An isoleucine in a surface loop, with an aspartate a few residues away on either side, marks the site addressed here on a HicA family toxin of a type II toxin-antitoxin system from Pasteurellaceae. The binder is an 88-residue miniprotein. All structures and binding effects are model predictions, and experiments might show otherwise.

Target sequence: MFTRITPLTYKEVTSALKRLGFEIKSKTATAHEQWIRVDDRGKFLVTVDKHISPFDKVLIQAMARQAGLSTKAFFKECKSKK

Starting binder sequence: MKRKKKIIKALKKLRKELRKRDRKKAIKVLKELFKLAKKEKDDPQVQQVLEALKDVRKKLKKHKGKFNKHSVRMIFTLIYTAIEVLEQ

Structure prediction before any mutation:
Amino acid sequence: MFTRITPLTYKEVTSALKRLGFEIKSKTATAHEQWIRVDDRGKFLVTVDKHISPFDKVLIQAMARQAGLSTKAFFKECKSKK
Amino acid sequence: MKRKKKIIKALKKLRKELRKRDRKKAIKVLKELFKLAKKEKDDPQVQQVLEALKDVRKKLKKHKGKFNKHSVRMIFTLIYTAIEVLEQ
Repeated sequence: MFTRITPLTYKEVTSALKRLGFEIKSKTATAHEQWIRVDDRGKFLVTVDKHISPFDKVLIQAMARQAGLSTKAFFKECKSKK
Repeated sequence: MKRKKKIIKALKKLRKELRKRDRKKAIKVLKELFKLAKKEKDDPQVQQVLEALKDVRKKLKKHKGKFNKHSVRMIFTLIYTAIEVLEQ
């Protein structure tokens, strides 16, 4: 069966980013948070705008790509109850 | 070579036209952006910009005429990421 991509909340995305090893670059007054992970393959940068939560499929696909993951893997991580 | 700076400038112009809700000018700038980015497509940073531009095009195609506030902010997020990637 295919995994249906439903909208994700800000908490689901940011909790997943933390578990994936991302750190917020800085807490700013701007809506655009930068979540950064640096590993031996390079630097990954995921932009999160809390004002457009819940995030639709296009944004979920973009965030997954930015995180270096397939959309399915990123979505499953966001739905993890940890 | 200053092509990444041209791309950044055009991305900022795209954001400006979208902030004004000028869909026709935004599409014109987006076409310019694809042209500029394709000249540098071997650059991994520019490849990420190209992917963001494809997402922007998809959003613009679905939002004919008027932009609602939510849709414009989603496009801004994609543009902002593209600028930050190039400034790394």

The starting binder engages the target mainly through helices 3 and 4. On helix 3, E51 and D55 meet target R65, while K59 pairs with target D56. On helix 4, H70, R73 and M74 surround the loop isoleucine, target I52, and T77, Y80 and T81 extend the interface toward the target's strands. Each step mutates the running best, initially this design, and mutations are carried forward only when the variant ranks better.

Step 1, R73→Y/M74→R/T77→A, is predicted to be deleterious. In the starting design, R73 forms a salt bridge with target D49, M74 lies against target I52 and L59, and T77 touches target H32 and T47. The variant cannot be placed reliably on the target, so its new contacts are unknown and no single mutation can be blamed.

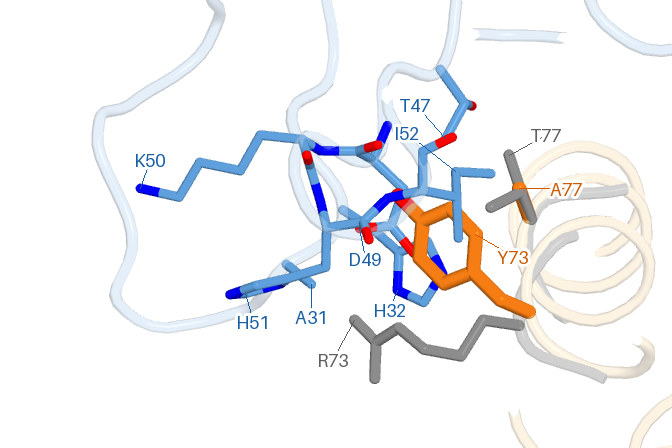
R73→Y and T77→A, with the variant overlaid on the earlier pose near target H32, T47, D49 and I52; old side chains are gray, new ones orange and target residues blue. In every panel, a dashed line is a polar contact in that particular model; the description keeps to bonds found in a majority of the models.

In step 2, R73→I/Y80→R/Q88→D ranks worse than the starting design. The mutations remove the bridge to target D49, the ring that rests on target H32 and Q34, and the glutamine beside target K43. No dependable binding geometry emerges to show whether the new charges find partners.

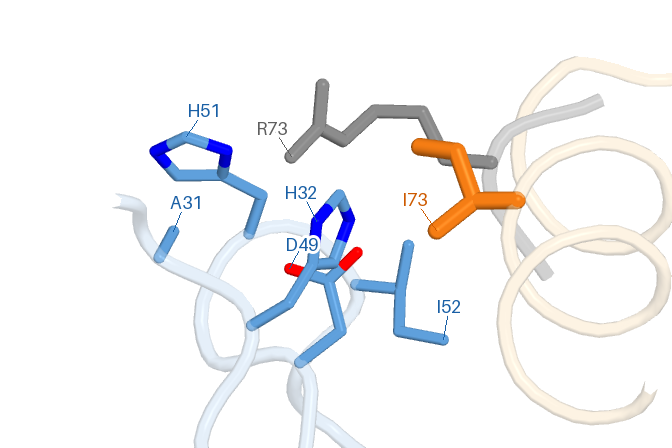
R73→I beside target H32, D49, H51 and I52.

Step 3 tests R73→S/F76→H, which is predicted to be neutral and is not retained. Serine gives up the salt bridge to target D49 and the packing on H51, and only grazes I52. Binder position 76 hardly reaches target H32 with either ring. The R73 bridge therefore appears dispensable in this setting, although compensation by H76 cannot be excluded.

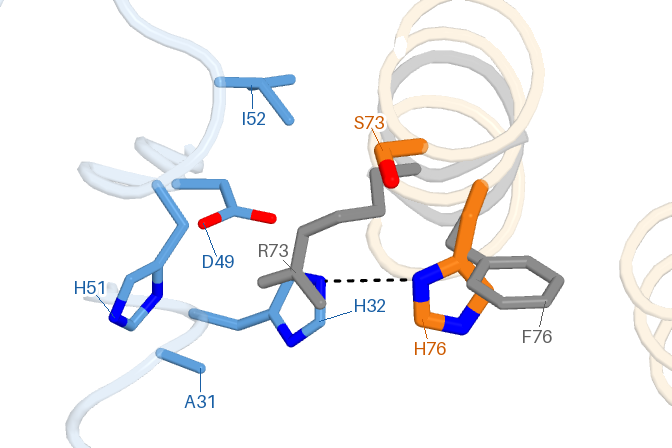
R73→S/F76→H with target H32, D49, H51 and I52.

With K59→Y in step 4, predicted affinity rises, and the variant becomes the running best. The lysine offers a salt bridge to target D56 and contact with V58. The tyrosine instead hydrogen-bonds to D56 and lies across target D56, V58 and L59. It probably suits this mixed patch because its ring covers the aliphatic side chains while its hydroxyl still gives the carboxylate a partner.

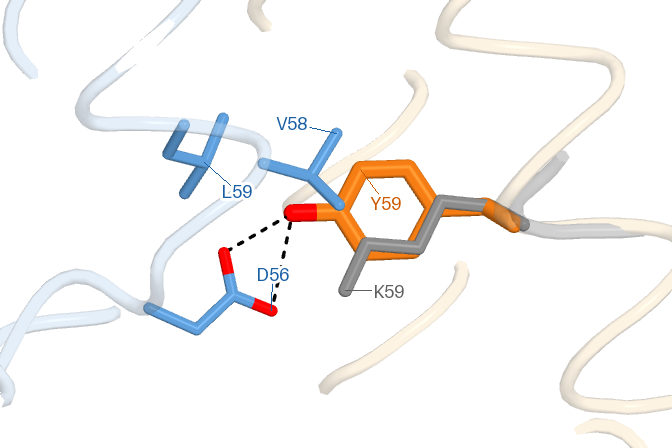
Binder K59→Y next to target D56, V58 and L59.

Step 5 introduces Q48→L/Y80→F, which is expected to reduce affinity. Binder position 48 goes from no persistent contact to a marginal one with target R65. The ring at position 80 moves from target H32 to Q34 and T47, and binder T77 exchanges target D49 for T47. The tyrosine hydroxyl may help seat the ring on this polar surface, but its loss is not tested alone.

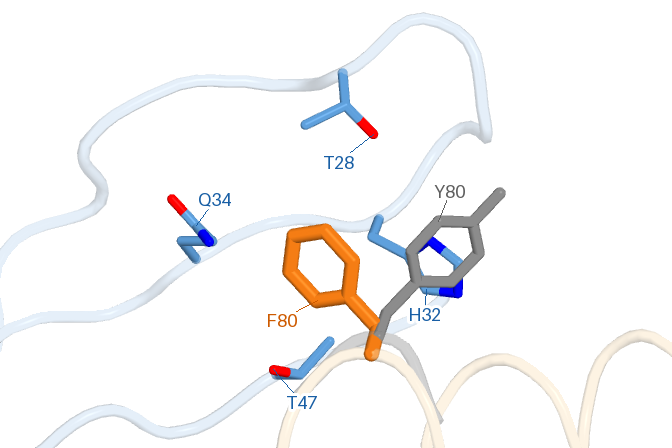
Y80→F among target T28, H32, Q34 and T47.

E51→I, in step 6, ranks worse. In the running best, E51 both lies against target R65 and forms a salt bridge with it; isoleucine keeps only the packing. Binder Y59 also stops packing against target D56. The lost charge pair is a plausible cause, though a bulky, β-branched side chain might also disturb how helix 3 sits.

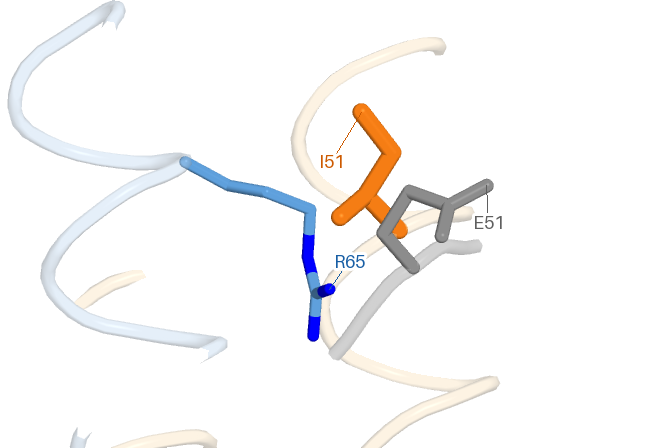
E51→I opposite target R65.

Step 7 combines K41→R/Q48→L/D55→F, and predicted affinity falls. Binder positions 41 and 48 make no lasting target contact before or after. F55 rests on target Q61, A62 and R65, replacing the aspartate's contact with V58 and its salt bridge to R65. Elsewhere, binder T77 gains target T47 and M74 loses target L59. The added aromatic surface may not repay these losses, although the other mutations could act indirectly.

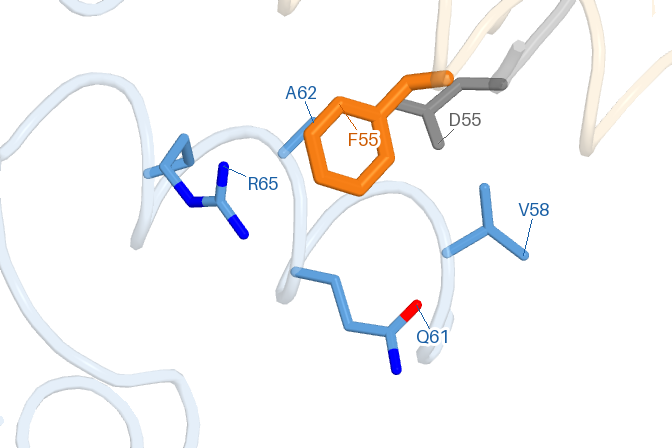
D55→F against target V58, Q61, A62 and R65.

In step 8, E51→D/T77→V/L78→I is predicted to be deleterious. The shorter D51 still touches target R65 but no longer bridges to it. V77 lacks the threonine hydroxyl and shifts from target H32 to T47 while staying on D49. I78 keeps the contact with target L59, and binder M74 picks up target D56. The missing bridge echoes step 6, but any of these conservative mutations could contribute.

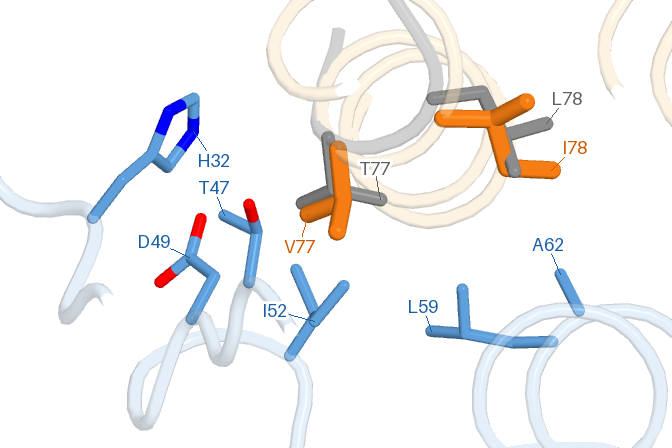
T77→V and L78→I with target H32, T47, D49 and L59.

Step 9, R73→T/Y80→F, ranks below the running best. It replaces the arginine that spans target D49, H51 and I52 and strips the hydroxyl from the ring on target H32. The modelled complex is too uncertain for contacts to explain the result. Both variants with F80 have fared worse, each with another mutation present.

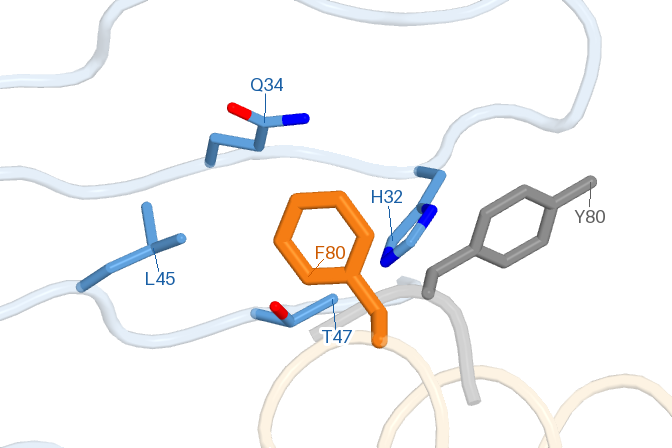
Y80→F near target H32, Q34, L45 and T47.

For D55→F/H70→R/F76→D in step 10, predicted affinity is essentially unchanged, and the running best stands. F55 again sacrifices the bridge to target R65, this time covering V58, Q61, A62 and R65. R70 keeps the histidine's contact with target I52 and adds hydrogen bonds to the backbone of I52 and P54, while position 76 remains peripheral. Binder K58 reaches target V58, and M74 moves from target L59 to D56. Gains and losses may simply cancel.

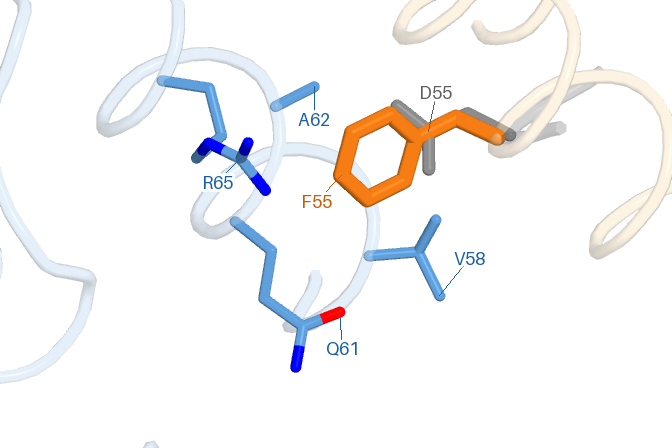
D55→F alongside target V58, Q61, A62 and R65.

Step 11 applies D55→Q/Y59→I, and predicted affinity falls sharply. Glutamine lacks the charge that pairs with target R65, and isoleucine cannot reproduce the tyrosine's hydrogen bond to target D56. Weakening both attachments of helix 3 at once is a likely cause, though the variant has no trustworthy placement to confirm it.

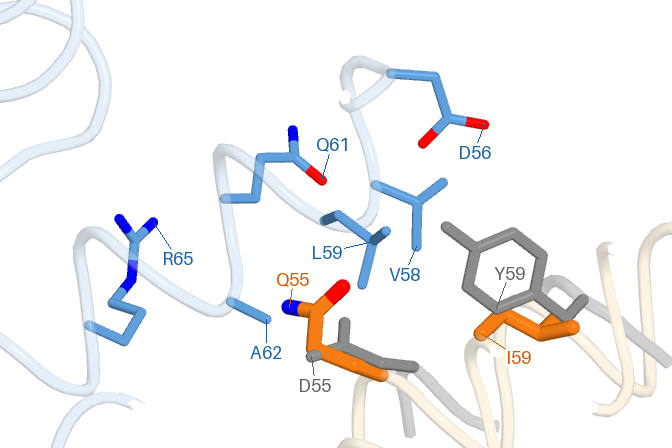
D55→Q/Y59→I facing target D56, V58, L59 and R65.

D55→Y/T77→S/Y80→N, in step 12, is predicted to be strongly deleterious. It removes the carboxylate facing target R65 and shrinks both side chains that rest on target H32. The binding mode is unresolved, so damage to the contacts of both helices is only an inference from what is removed.

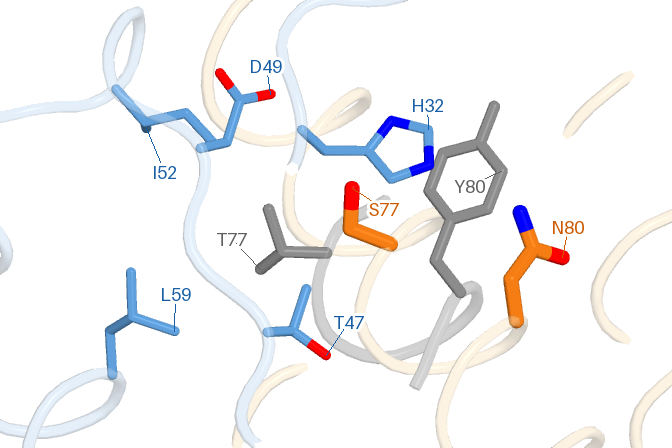
T77→S and Y80→N near target H32, T47, D49 and I52.

In step 13, M74→K/Q88→M ranks far better, and both mutations join Y59 in the running best. K74 preserves the methionine's packing on target I52 and L59 and adds a salt bridge to target D56. M88 lies against target K43, as the glutamine does, and binder Y80 gains a hydrogen bond to target Q34. Lysine seems well matched here, since its methylene chain can cover hydrophobic residues while its amine reaches the acid at their edge. The share owed to M88 is not separated.

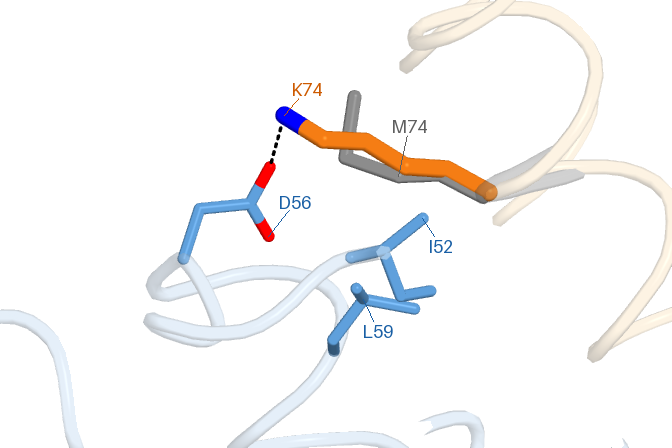
M74→K with target I52, D56 and L59.

Step 14, Y59→E/R73→S, is expected to reduce affinity greatly. The tyrosine on target D56, V58 and L59 is lost, as is the arginine bonded to target D49 and H51, and no reliable complex is obtained. Because R73→S is tolerated in step 3, suspicion falls on binder E59, which would bring a negative charge close to target D56. The backgrounds differ, however, so this is tentative.

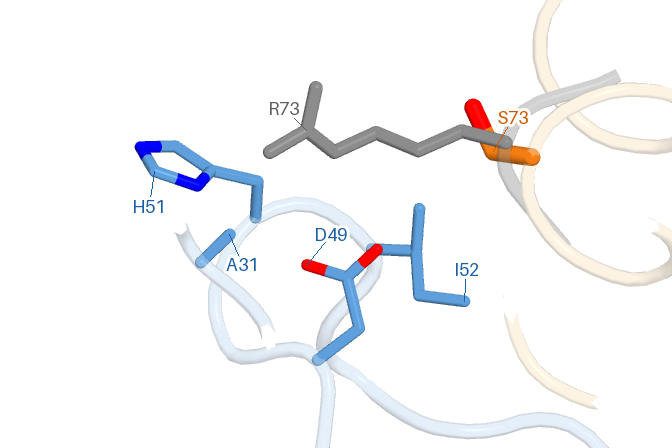
R73→S beside target A31, D49, H51 and I52.

H70→R alone, in step 15, is predicted to be neutral and is not carried forward. The histidine rests on target I52, whereas the arginine only brushes it and lacks the backbone hydrogen bonds of step 10. What this flexible side chain contacts apparently depends on the rest of the design.

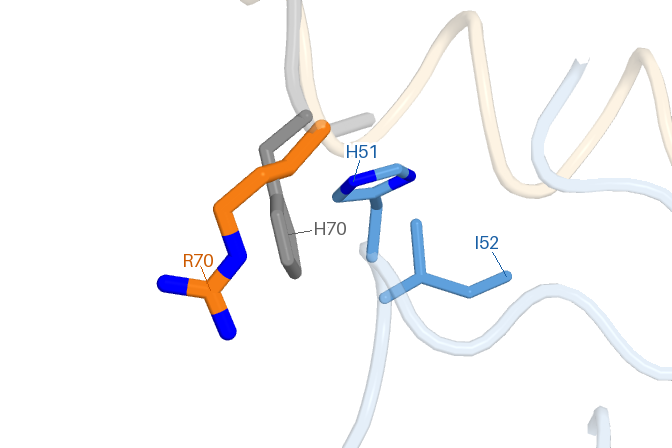
H70→R next to target H51 and I52.

Step 16 tests E51→M/D55→Y, which ranks worse. M51 maintains contact with target R65, and Y55 spreads over target V58, Q61 and A62, but the salt bridge from D55 to R65 disappears. Binder V85 and M88 both gain contact with target L45. Leaving R65 without either acidic neighbour probably costs more than the broader packing returns.

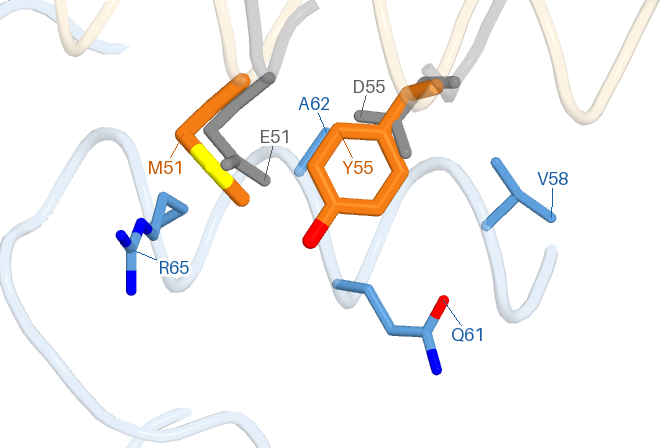
E51→M/D55→Y opposite target V58, Q61, A62 and R65.

In step 17, E51→S/H70→R/T81→A is predicted to be beneficial, and all three mutations enter the running best. S51 still touches target R65; the glutamate it replaces has no salt bridge in this background, unlike in steps 6 and 8, which may make it easier to give up. R70 lies on target I52 and hydrogen-bonds to the backbone of target H51 and I52. A81 loses the threonine's hydrogen bond to target T47 and only skims T47 and Q66. Binder T77 shifts from target D49 to I52, M88 gains target L45, and Y80 loses its hydrogen bond to target Q34. Since H70→R alone is neutral, the smaller side chains may let the binder settle so that the arginine engages the loop, but the gain can be assigned only to the combination.

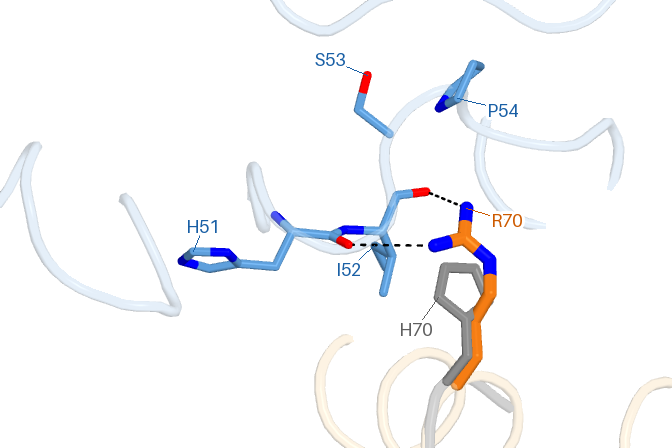
H70→R along target H51, I52, S53 and P54.

Q48→D, in step 18, leaves the ranking about level and is not kept. The glutamine makes only glancing contact with target R65 and Q66, and the shorter aspartate makes none that persists. It is presumably too distant to pair with R65.

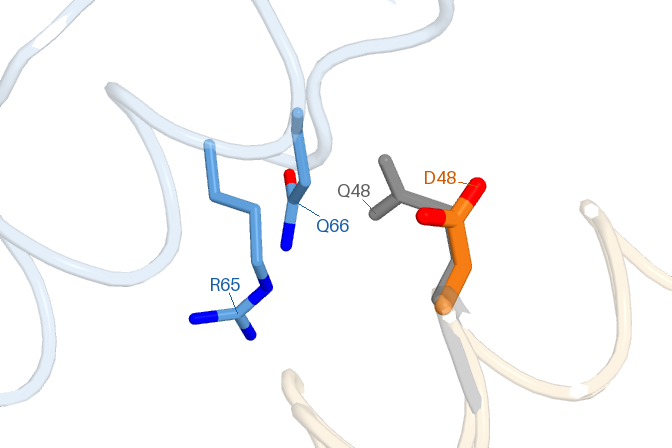
Q48→D near target R65 and Q66.

Step 19 introduces Y59→L/R73→I/T77→S, and predicted affinity falls steeply. The aliphatic replacements can supply neither the hydrogen bond to target D56 nor the salt bridge to target D49, and serine offers less surface to target I52. With the variant's orientation uncertain, these losses cannot be weighed separately.

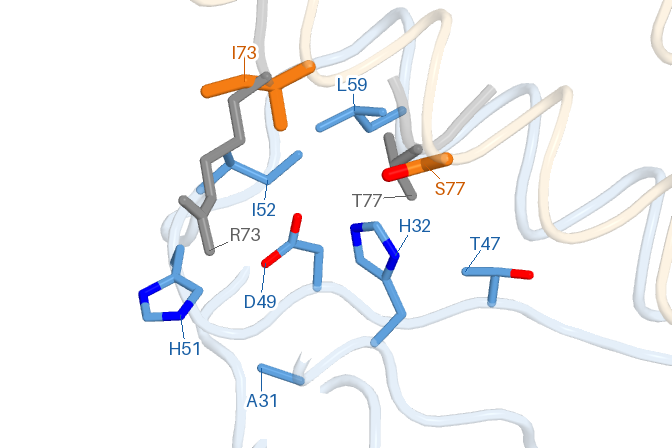
R73→I and T77→S among target H32, T47, D49, H51 and I52.

The best design overall is that of step 17, which ranks far better than the start and has a confidently predicted interface. It carries E51→S/K59→Y/H70→R/M74→K/T81→A/Q88→M.

Final binder sequence: MKRKKKIIKALKKLRKELRKRDRKKAIKVLKELFKLAKKEKDDPQVQQVLSALKDVRKYLKKHKGKFNKRSVRKIFTLIYAAIEVLEM

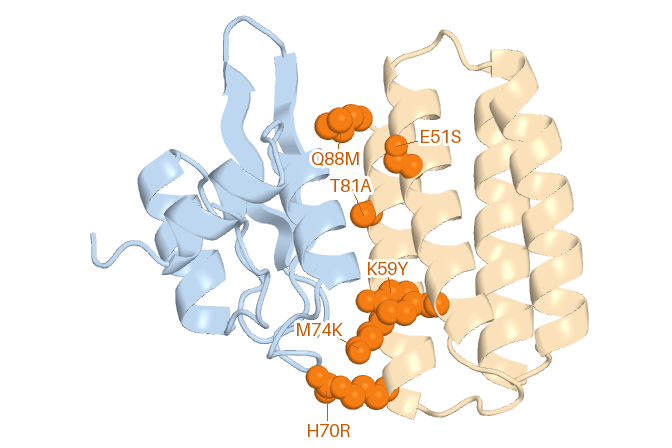
The final complex, with the target pale blue, the binder pale orange and the side chains that differ from the start as orange spheres.

Against this target, the predictions favor side chains that cover the hydrophobic patch of I52, V58 and L59 while presenting a polar tip to the adjoining D56. Tyrosine at binder position 59 has the clearest support, as it is beneficial alone and every variant that replaces it ranks far worse, albeit with other mutations present. Lysine at position 74 follows the same principle, and its large predicted gain is shared with methionine at 88, which ends up on target K43 and L45. Aspartate at position 55 is the favored partner for target R65. At the target loop, binder R73 pairs with D49, although one variant tolerates its loss, and R70 can bind the backbone, with a predicted gain only alongside small residues at binder positions 51 and 81. Threonine at 77 and tyrosine at 80 are best retained, the former against target I52 and the latter over H32, Q34 and T47.

The predictions give no support to trading polar partners for hydrophobic bulk, whether through aromatic residues at binder position 55, isoleucine or methionine at 51, aliphatic residues at 59 or 73, or phenylalanine at 80. They also suggest avoiding an acid at binder position 59, facing target D56. Most of these cautions rest on combined mutations. Binder positions 48 and 76 lie at the rim of the interface and show no predicted benefit in the variants tested.